Q: Which surface of the target does this minibinder cover?

A: A mostly helical patch on a Ferritin/DPS domain-containing protein from Clostridium, where the C-terminal helix, the N-terminal residues and a stretch from the middle of the chain come together. The structures and the effects on binding described here are all computed predictions, not measurements.

Q: The target sequence, which may be one domain of the protein, is: MEAKHIYKSDLPYPEISCQDKNKSYANLIQVNYAGAISELTAINQYIYHSLAISEKFKDAAHYLKHIAMVEMEHLEILGKLIIALGGNPRFEINKGGRELEWSPKFIEYGSNLASMLRENIDGEKAAIRQYKSTISLIKDDKVIKVLERIIEDEEVHIETLTLLYIKFCKKK

The 64-residue starting binder is: MTEEEKFFSEFTNERLELAKIVLRFPPSPPKNPKDPEAIALAKRNKEATDEAVAVIEKIKKARQ

In silico complex, binder last:
Amino acid sequence: MEAKHIYKSDLPYPEISCQDKNKSYANLIQVNYAGAISELTAINQYIYHSLAISEKFKDAAHYLKHIAMVEMEHLEILGKLIIALGGNPRFEINKGGRELEWSPKFIEYGSNLASMLRENIDGEKAAIRQYKSTISLIKDDKVIKVLERIIEDEEVHIETLTLLYIKFCKKK
Amino acid sequence: MTEEEKFFSEFTNERLELAKIVLRFPPSPPKNPKDPEAIALAKRNKEATDEAVAVIEKIKKARQ
């Protein structure tokens, strides 16, 4: 049995809702949903890394898989929020009126455990910065609370990934 | 202050206990437990764990 606090915050997710429909806000959140730095990218990157290291580092692979499962919760949360705001949670973003589809080219595959953990840590930090940027453009407090709660999980992910790096990748 | 000390200094005591759990999670057994590379890796992982736990305990003691 593992403590779930190593994968996510112990606080419950808030109600997934908004004050009013707002398609501009849906478009902003869609970047966090399926952009280059996004929940969709994180899910697929963690799954790949877990598979790639599973033979030699089954324990690290287990942690990466469970972090991916939390990112799947985030993807669903953002999808629901996009729908509530009047958007359509397709795996794409709207940039300058153009629809740009999600692509596996956004994944950082890495070559070994150390590079994969570094890419995951950097990805989580970039995701937090992007969520904070999105929050700064939104005035709907219900939406903001959802995004802030997701950030709490991303901070836990950075901690757990850094512990794995210390344990398995620190040299001397 | 080392980077590990900076990292762990941001943790609450509750989170420091969780960190010890992650650090102490037993690694997967190697395919060949007598392989010198497997033995060396296990030693390095244990040393890294022991060093990190020592930093955690130092921080907790200083907070008392």

How do the two fit together?

A: The binder's first two helices set Phe7, Phe8, Ala19, Val22 and Leu23 against a hydrophobic area formed by the target's Ile6, Tyr63, Leu163 and Ile166. The loop that follows runs past the target's Lys58 and Asp59, and the third helix lies near the target's C-terminus.

Q: What happens with Phe25→Arg, in the binder's loop after the second helix?

A: The variant ranks far better and becomes the current lead. Phe25 rests against the target's Asp59 and Tyr63. Arg25 keeps the Tyr63 contact and a backbone hydrogen bond to the target's Lys167, and it lies against and hydrogen-bonds to the target's His62. The binder's Ser28 gains hydrogen bonds to Asp59 and its Val22 a backbone bond to Lys167, although its Lys31 stops packing against the target's Glu55. This partly polar site seems to suit a side chain that can hydrogen-bond.

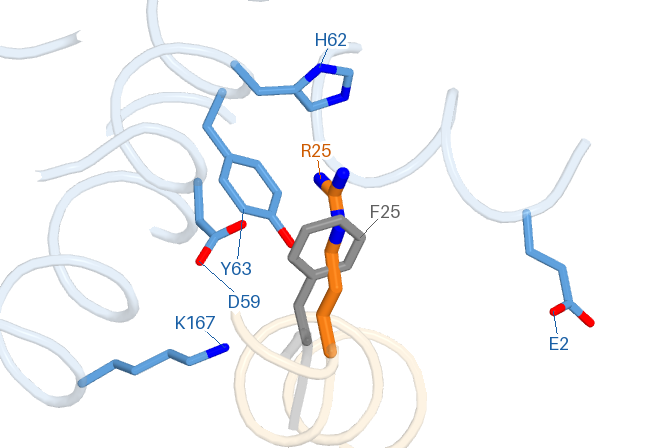
Phe25→Arg, with the old side chain in gray, the new one in orange, and the target's Glu2, Asp59, His62, Tyr63 and Lys167 in blue. Here and below, any dashes link polar atoms that lie close in one sampled model; the text goes by what most predictions agree on, which may be fewer bonds.

Q: And Glu4→Ala, in the first helix?

A: That ranks far worse. Glu4 lies along the target's Ile166 and Lys170 and forms a salt bridge with the lysine. Alanine has neither the reach nor the charge and makes no lasting contact, which probably accounts for the drop.

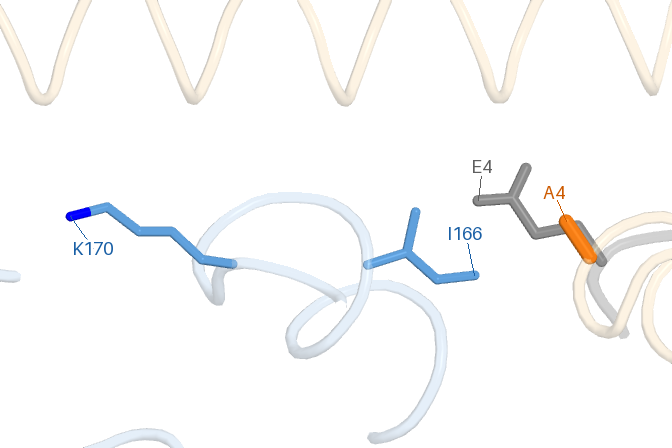
Glu4→Ala beside the target's Ile166 and Lys170.

Q: How does Glu10→Lys, in the same helix, fare?

A: It ranks about the same, so the lead stands. Neither side chain makes steady contact with the target, so the reversed charge has little to act on.

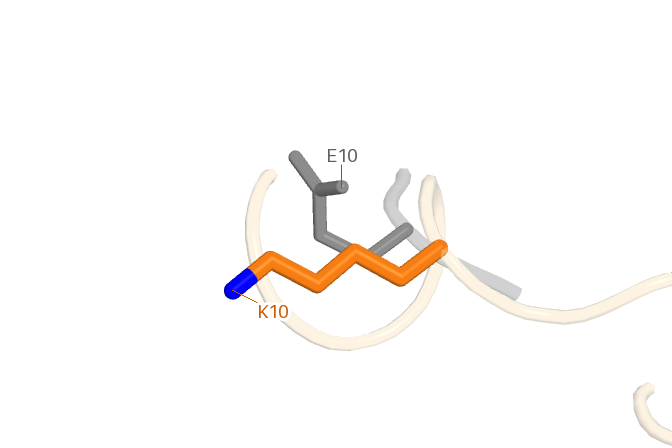
Glu10→Lys, with no target residue near enough to draw.

Q: What about Leu18→Phe, in the second helix?

A: This one ranks worse. Leu18 only grazes the target's His5 and Ile6, whereas phenylalanine settles against His5. The firmer contact doesn't explain the loss, though a bulky, rigid ring may be awkward to fit here.

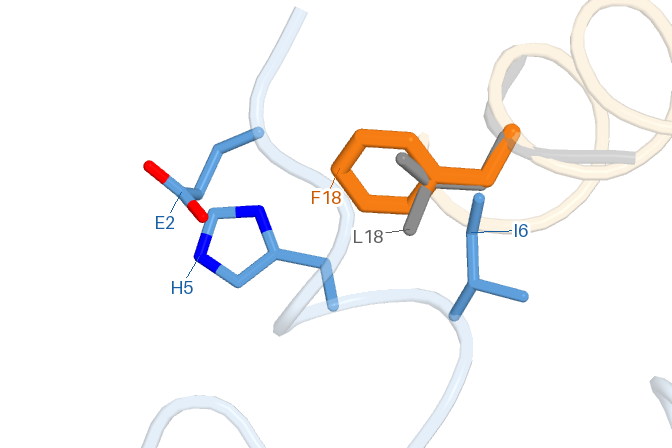
Leu18→Phe near the target's Glu2, His5 and Ile6.

Q: What does Glu14→Arg do in that helix?

A: It ranks far worse. Glu14 sits close to the target's Asp10, a like charge, so arginine might be expected to help. Yet the variant has no reliably predicted placement on the target, leaving no contacts to explain the result.

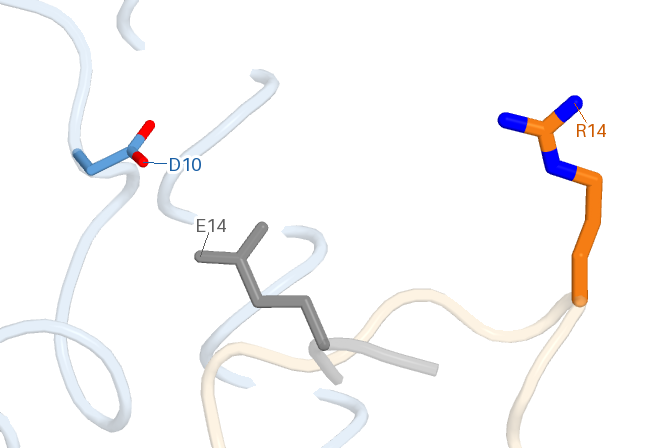
Glu14→Arg near the target's Asp10, with the variant laid onto the earlier design's pose.

Q: How does Glu4→Asn compare with the current lead?

A: It ranks worse, though the drop is smaller than with alanine. The shorter, neutral asparagine just brushes the target's Ile166 and loses the salt bridge to Lys170. Both replacements suggest that glutamate's length and negative charge suit this position, but they don't separate the two properties.

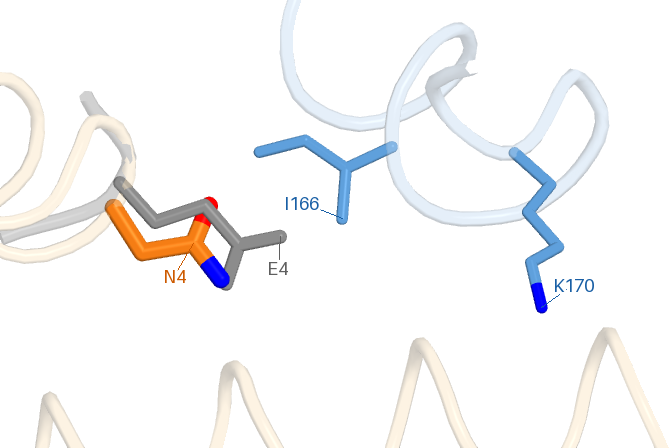
Glu4→Asn beside the target's Ile166 and Lys170.

Q: And Pro27→Val, in the loop after the second helix?

A: The variant ranks better and takes over as the current lead. Pro27 hardly meets the target's Asp59, while Val27 packs against the target's Phe168, which the binder's Asn45 stops touching. A branched hydrocarbon is a plausible partner for that aromatic ring, and removing proline may also let the loop adjust.

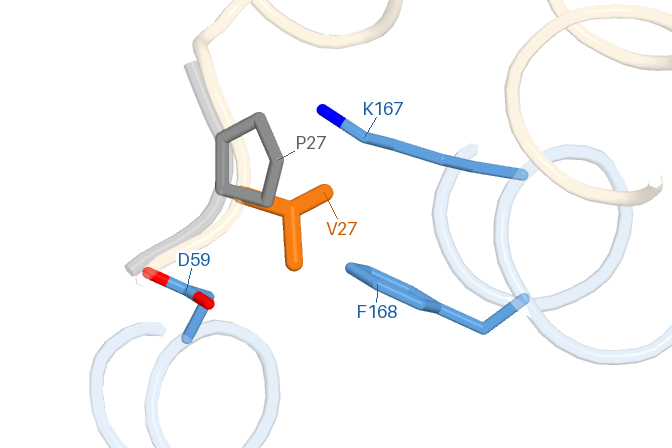
Pro27→Val with the target's Asp59, Lys167 and Phe168.

Q: What does Glu14→Arg do on this lead, which carries Phe25→Arg + Pro27→Val?

A: Here it ranks about the same and isn't kept. Arg14 replaces the like-charge pairing with a salt bridge to the target's Asp10, but to no apparent benefit, perhaps because water competes for both charges. Since the same mutation fares so differently on two nearly identical binders, its earlier result is weak evidence against arginine itself.

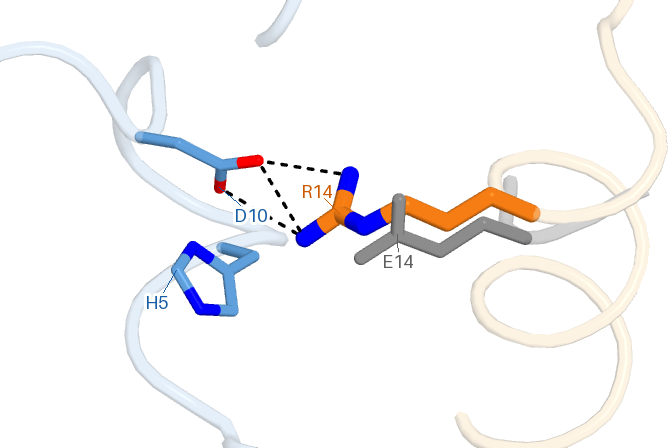
Glu14→Arg with the target's His5 and Asp10.

Q: What about its neighbor, Arg15→Phe?

A: That ranks far worse. Arg15 links two parts of the target, forming a salt bridge with Glu159 and a hydrogen bond to the backbone of His5. A phenylalanine side chain can do neither. The variant's placement is too uncertain to say what the ring touches.

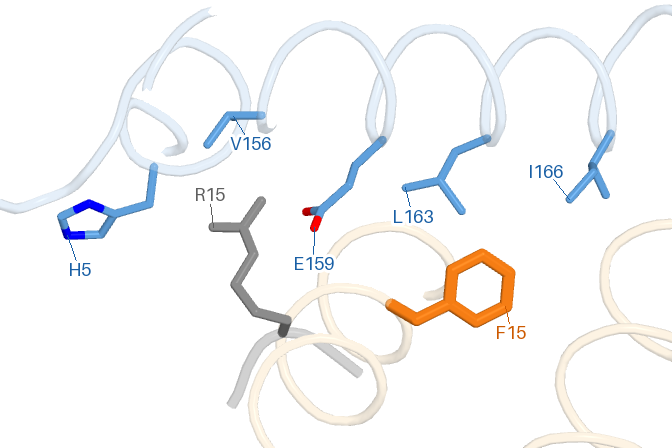
Arg15→Phe, with the variant laid onto the earlier design's pose, near the target's His5, Val156, Glu159, Leu163 and Ile166.

Q: And Arg15→Tyr?

A: It also ranks far worse. The binder shifts, and Tyr15 lies against the target's Ile166 in place of the links to Glu159 and His5. The binder's Val22 comes away from the target's Ile6, and its Val27 from Phe168. Together, the two aromatic variants suggest that arginine's polar contacts help hold the binder in position.

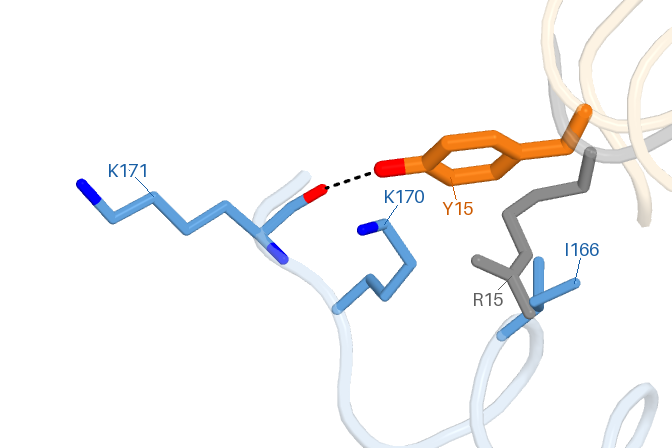
Arg15→Tyr, with the old binder laid onto the new pose, near the target's Ile166, Lys170 and Lys171.

Q: How does Ala48→Met, in the third helix, turn out?

A: The ranking is essentially unchanged, and alanine stays. Ala48 lightly touches the target's Ile166 and Lys167, while methionine reaches along Lys170, Lys171 and Lys172. These terminal lysines are probably mobile and exposed, so covering them may be worth little.

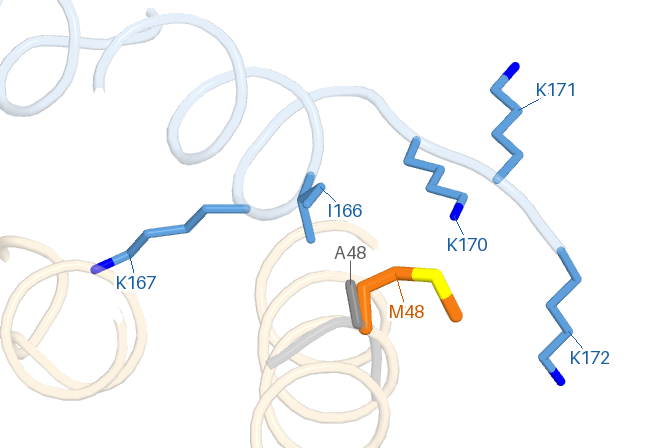
Ala48→Met with the target's Ile166, Lys167, Lys170, Lys171 and Lys172.

Q: What happens with Arg25→Asp?

A: It ranks about the same, so the lead keeps arginine. In the current lead, Arg25 hydrogen-bonds to the target's Tyr63 and, through its backbone, to Lys167. Aspartate preserves both bonds, and the binder's Asn45 regains contact with the target's Phe168. Because opposite charges do equally well, the earlier gain over phenylalanine more likely reflects hydrogen bonding, or removal of the ring, than positive charge.

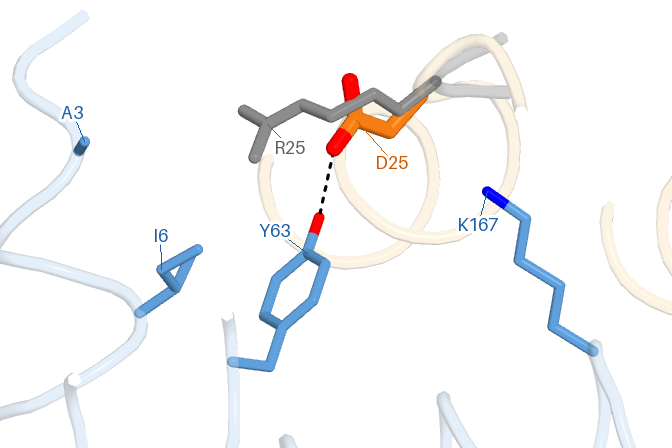
Arg25→Asp with the target's Ala3, Ile6, Tyr63 and Lys167.

Q: And Arg44→Leu, in the third helix?

A: The variant ranks level with the lead and isn't adopted. Arg44 hydrogen-bonds to the target's backbone at Ile166, Lys167 and Lys170, and lies against Phe168, Cys169 and Lys170. Leucine trades all this for contact with Lys171, while the binder's Asn45 again meets Phe168. The arginine's contacts therefore seem to contribute less than their appearance suggests.

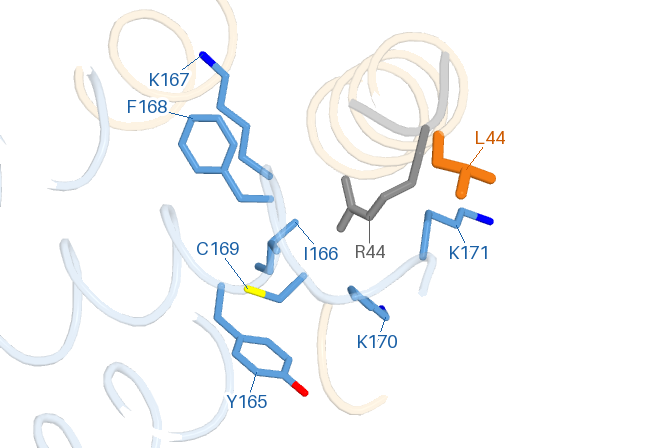
Arg44→Leu beside the target's residues Tyr165 through Lys171.

Q: What about Ala48→Leu?

A: This ranks far worse. Where alanine makes only light contact, leucine presses on the target's Lys167, Phe168 and Lys170, and the binder's Val22 loses its backbone hydrogen bond to Lys167. Size alone is an unlikely cause, since methionine is tolerated. Branched leucine may crowd the end of the target's helix where flexible methionine can bend away.

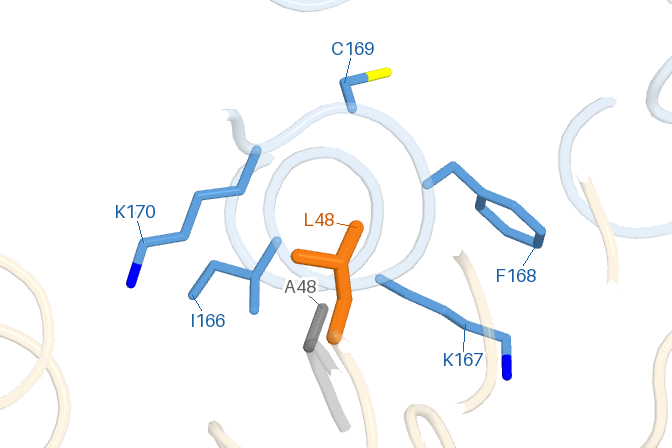
Ala48→Leu beside the target's residues Ile166 through Lys170.

Q: How does Leu18→Ser fare?

A: It ranks about the same, and leucine stays. Serine exchanges the faint contacts with the target's His5 and Ile6 for a hydrogen bond to the backbone of the target's Lys4, and the binder's Ile21 picks up the target's Ala3. Meanwhile, the binder loses Val22's backbone bond to Lys167 and Val27's contact with Phe168. The gains and losses may cancel, and the position doesn't appear to need a hydrophobic side chain.

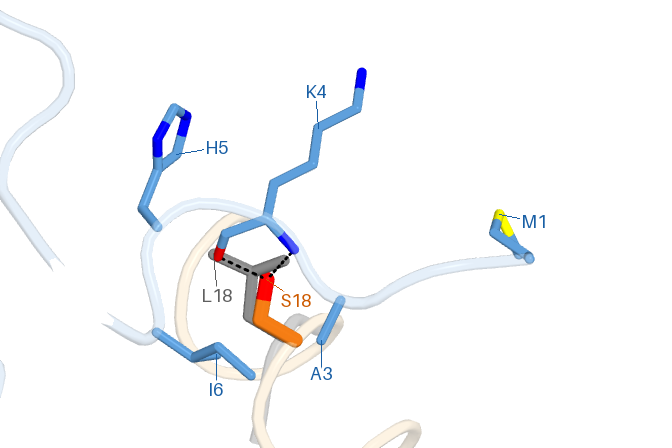
Leu18→Ser with the target's Met1, Ala3, Lys4, His5 and Ile6.

Q: And Phe11→Leu, in the loop between the first two helices?

A: It ranks better and becomes the current lead. Both side chains rest against the target's Glu159, so the contacts don't explain the gain. Possibly the smaller leucine fits more easily beside that glutamate and its salt bridge to the binder's Arg15.

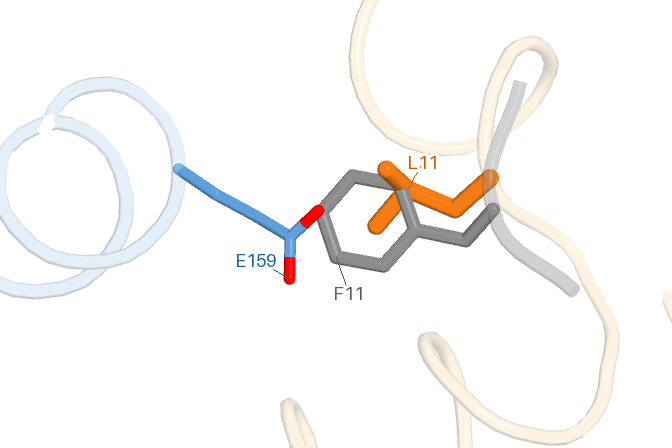
Phe11→Leu against the target's Glu159.

Q: Which design is best overall?

A: The one carrying Phe11→Leu + Phe25→Arg + Pro27→Val. It ranks far better than the starting binder, and its interface is predicted with confidence.

Its sequence is: MTEEEKFFSELTNERLELAKIVLRRPVSPPKNPKDPEAIALAKRNKEATDEAVAVIEKIKKARQ

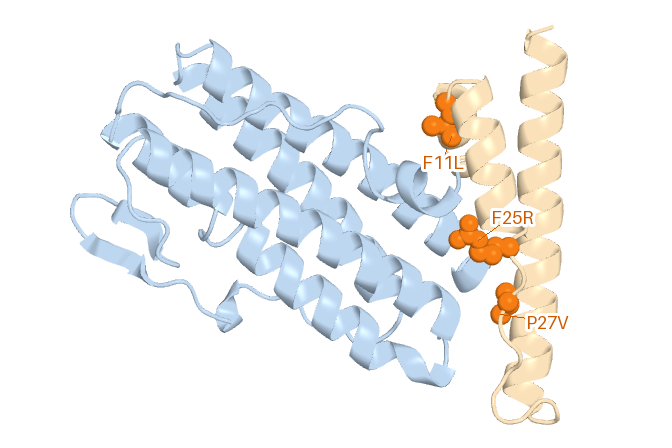
The whole final complex, with the target in pale blue, the binder in pale orange, and the side chains that differ from the start as orange spheres.

Q: What does this target want from a binder?

A: The predictions favor a hydrophobic center flanked by well-placed polar side chains. In the modelled complex, the binder's Phe7, Phe8, Ala19, Val22 and Leu23 cover the target's Ile6, Tyr63, Leu163 and Ile166, though no variant tests those positions. The clearest requirements are the binder's Glu4, reaching the target's Lys170, and its Arg15, linking the target's Glu159 and the backbone of His5.

In the binder's loops, the predictions favor leucine over phenylalanine at position 11, a hydrogen-bonding side chain of either charge at 25 near the target's Tyr63, and valine over proline at 27 against the target's Phe168. They argue against a short, neutral residue at binder position 4, aromatic rings at 15, 18 and 25, and leucine at 48. Extra contact with the target's terminal lysines, or a salt bridge to its Asp10, brings no predicted gain.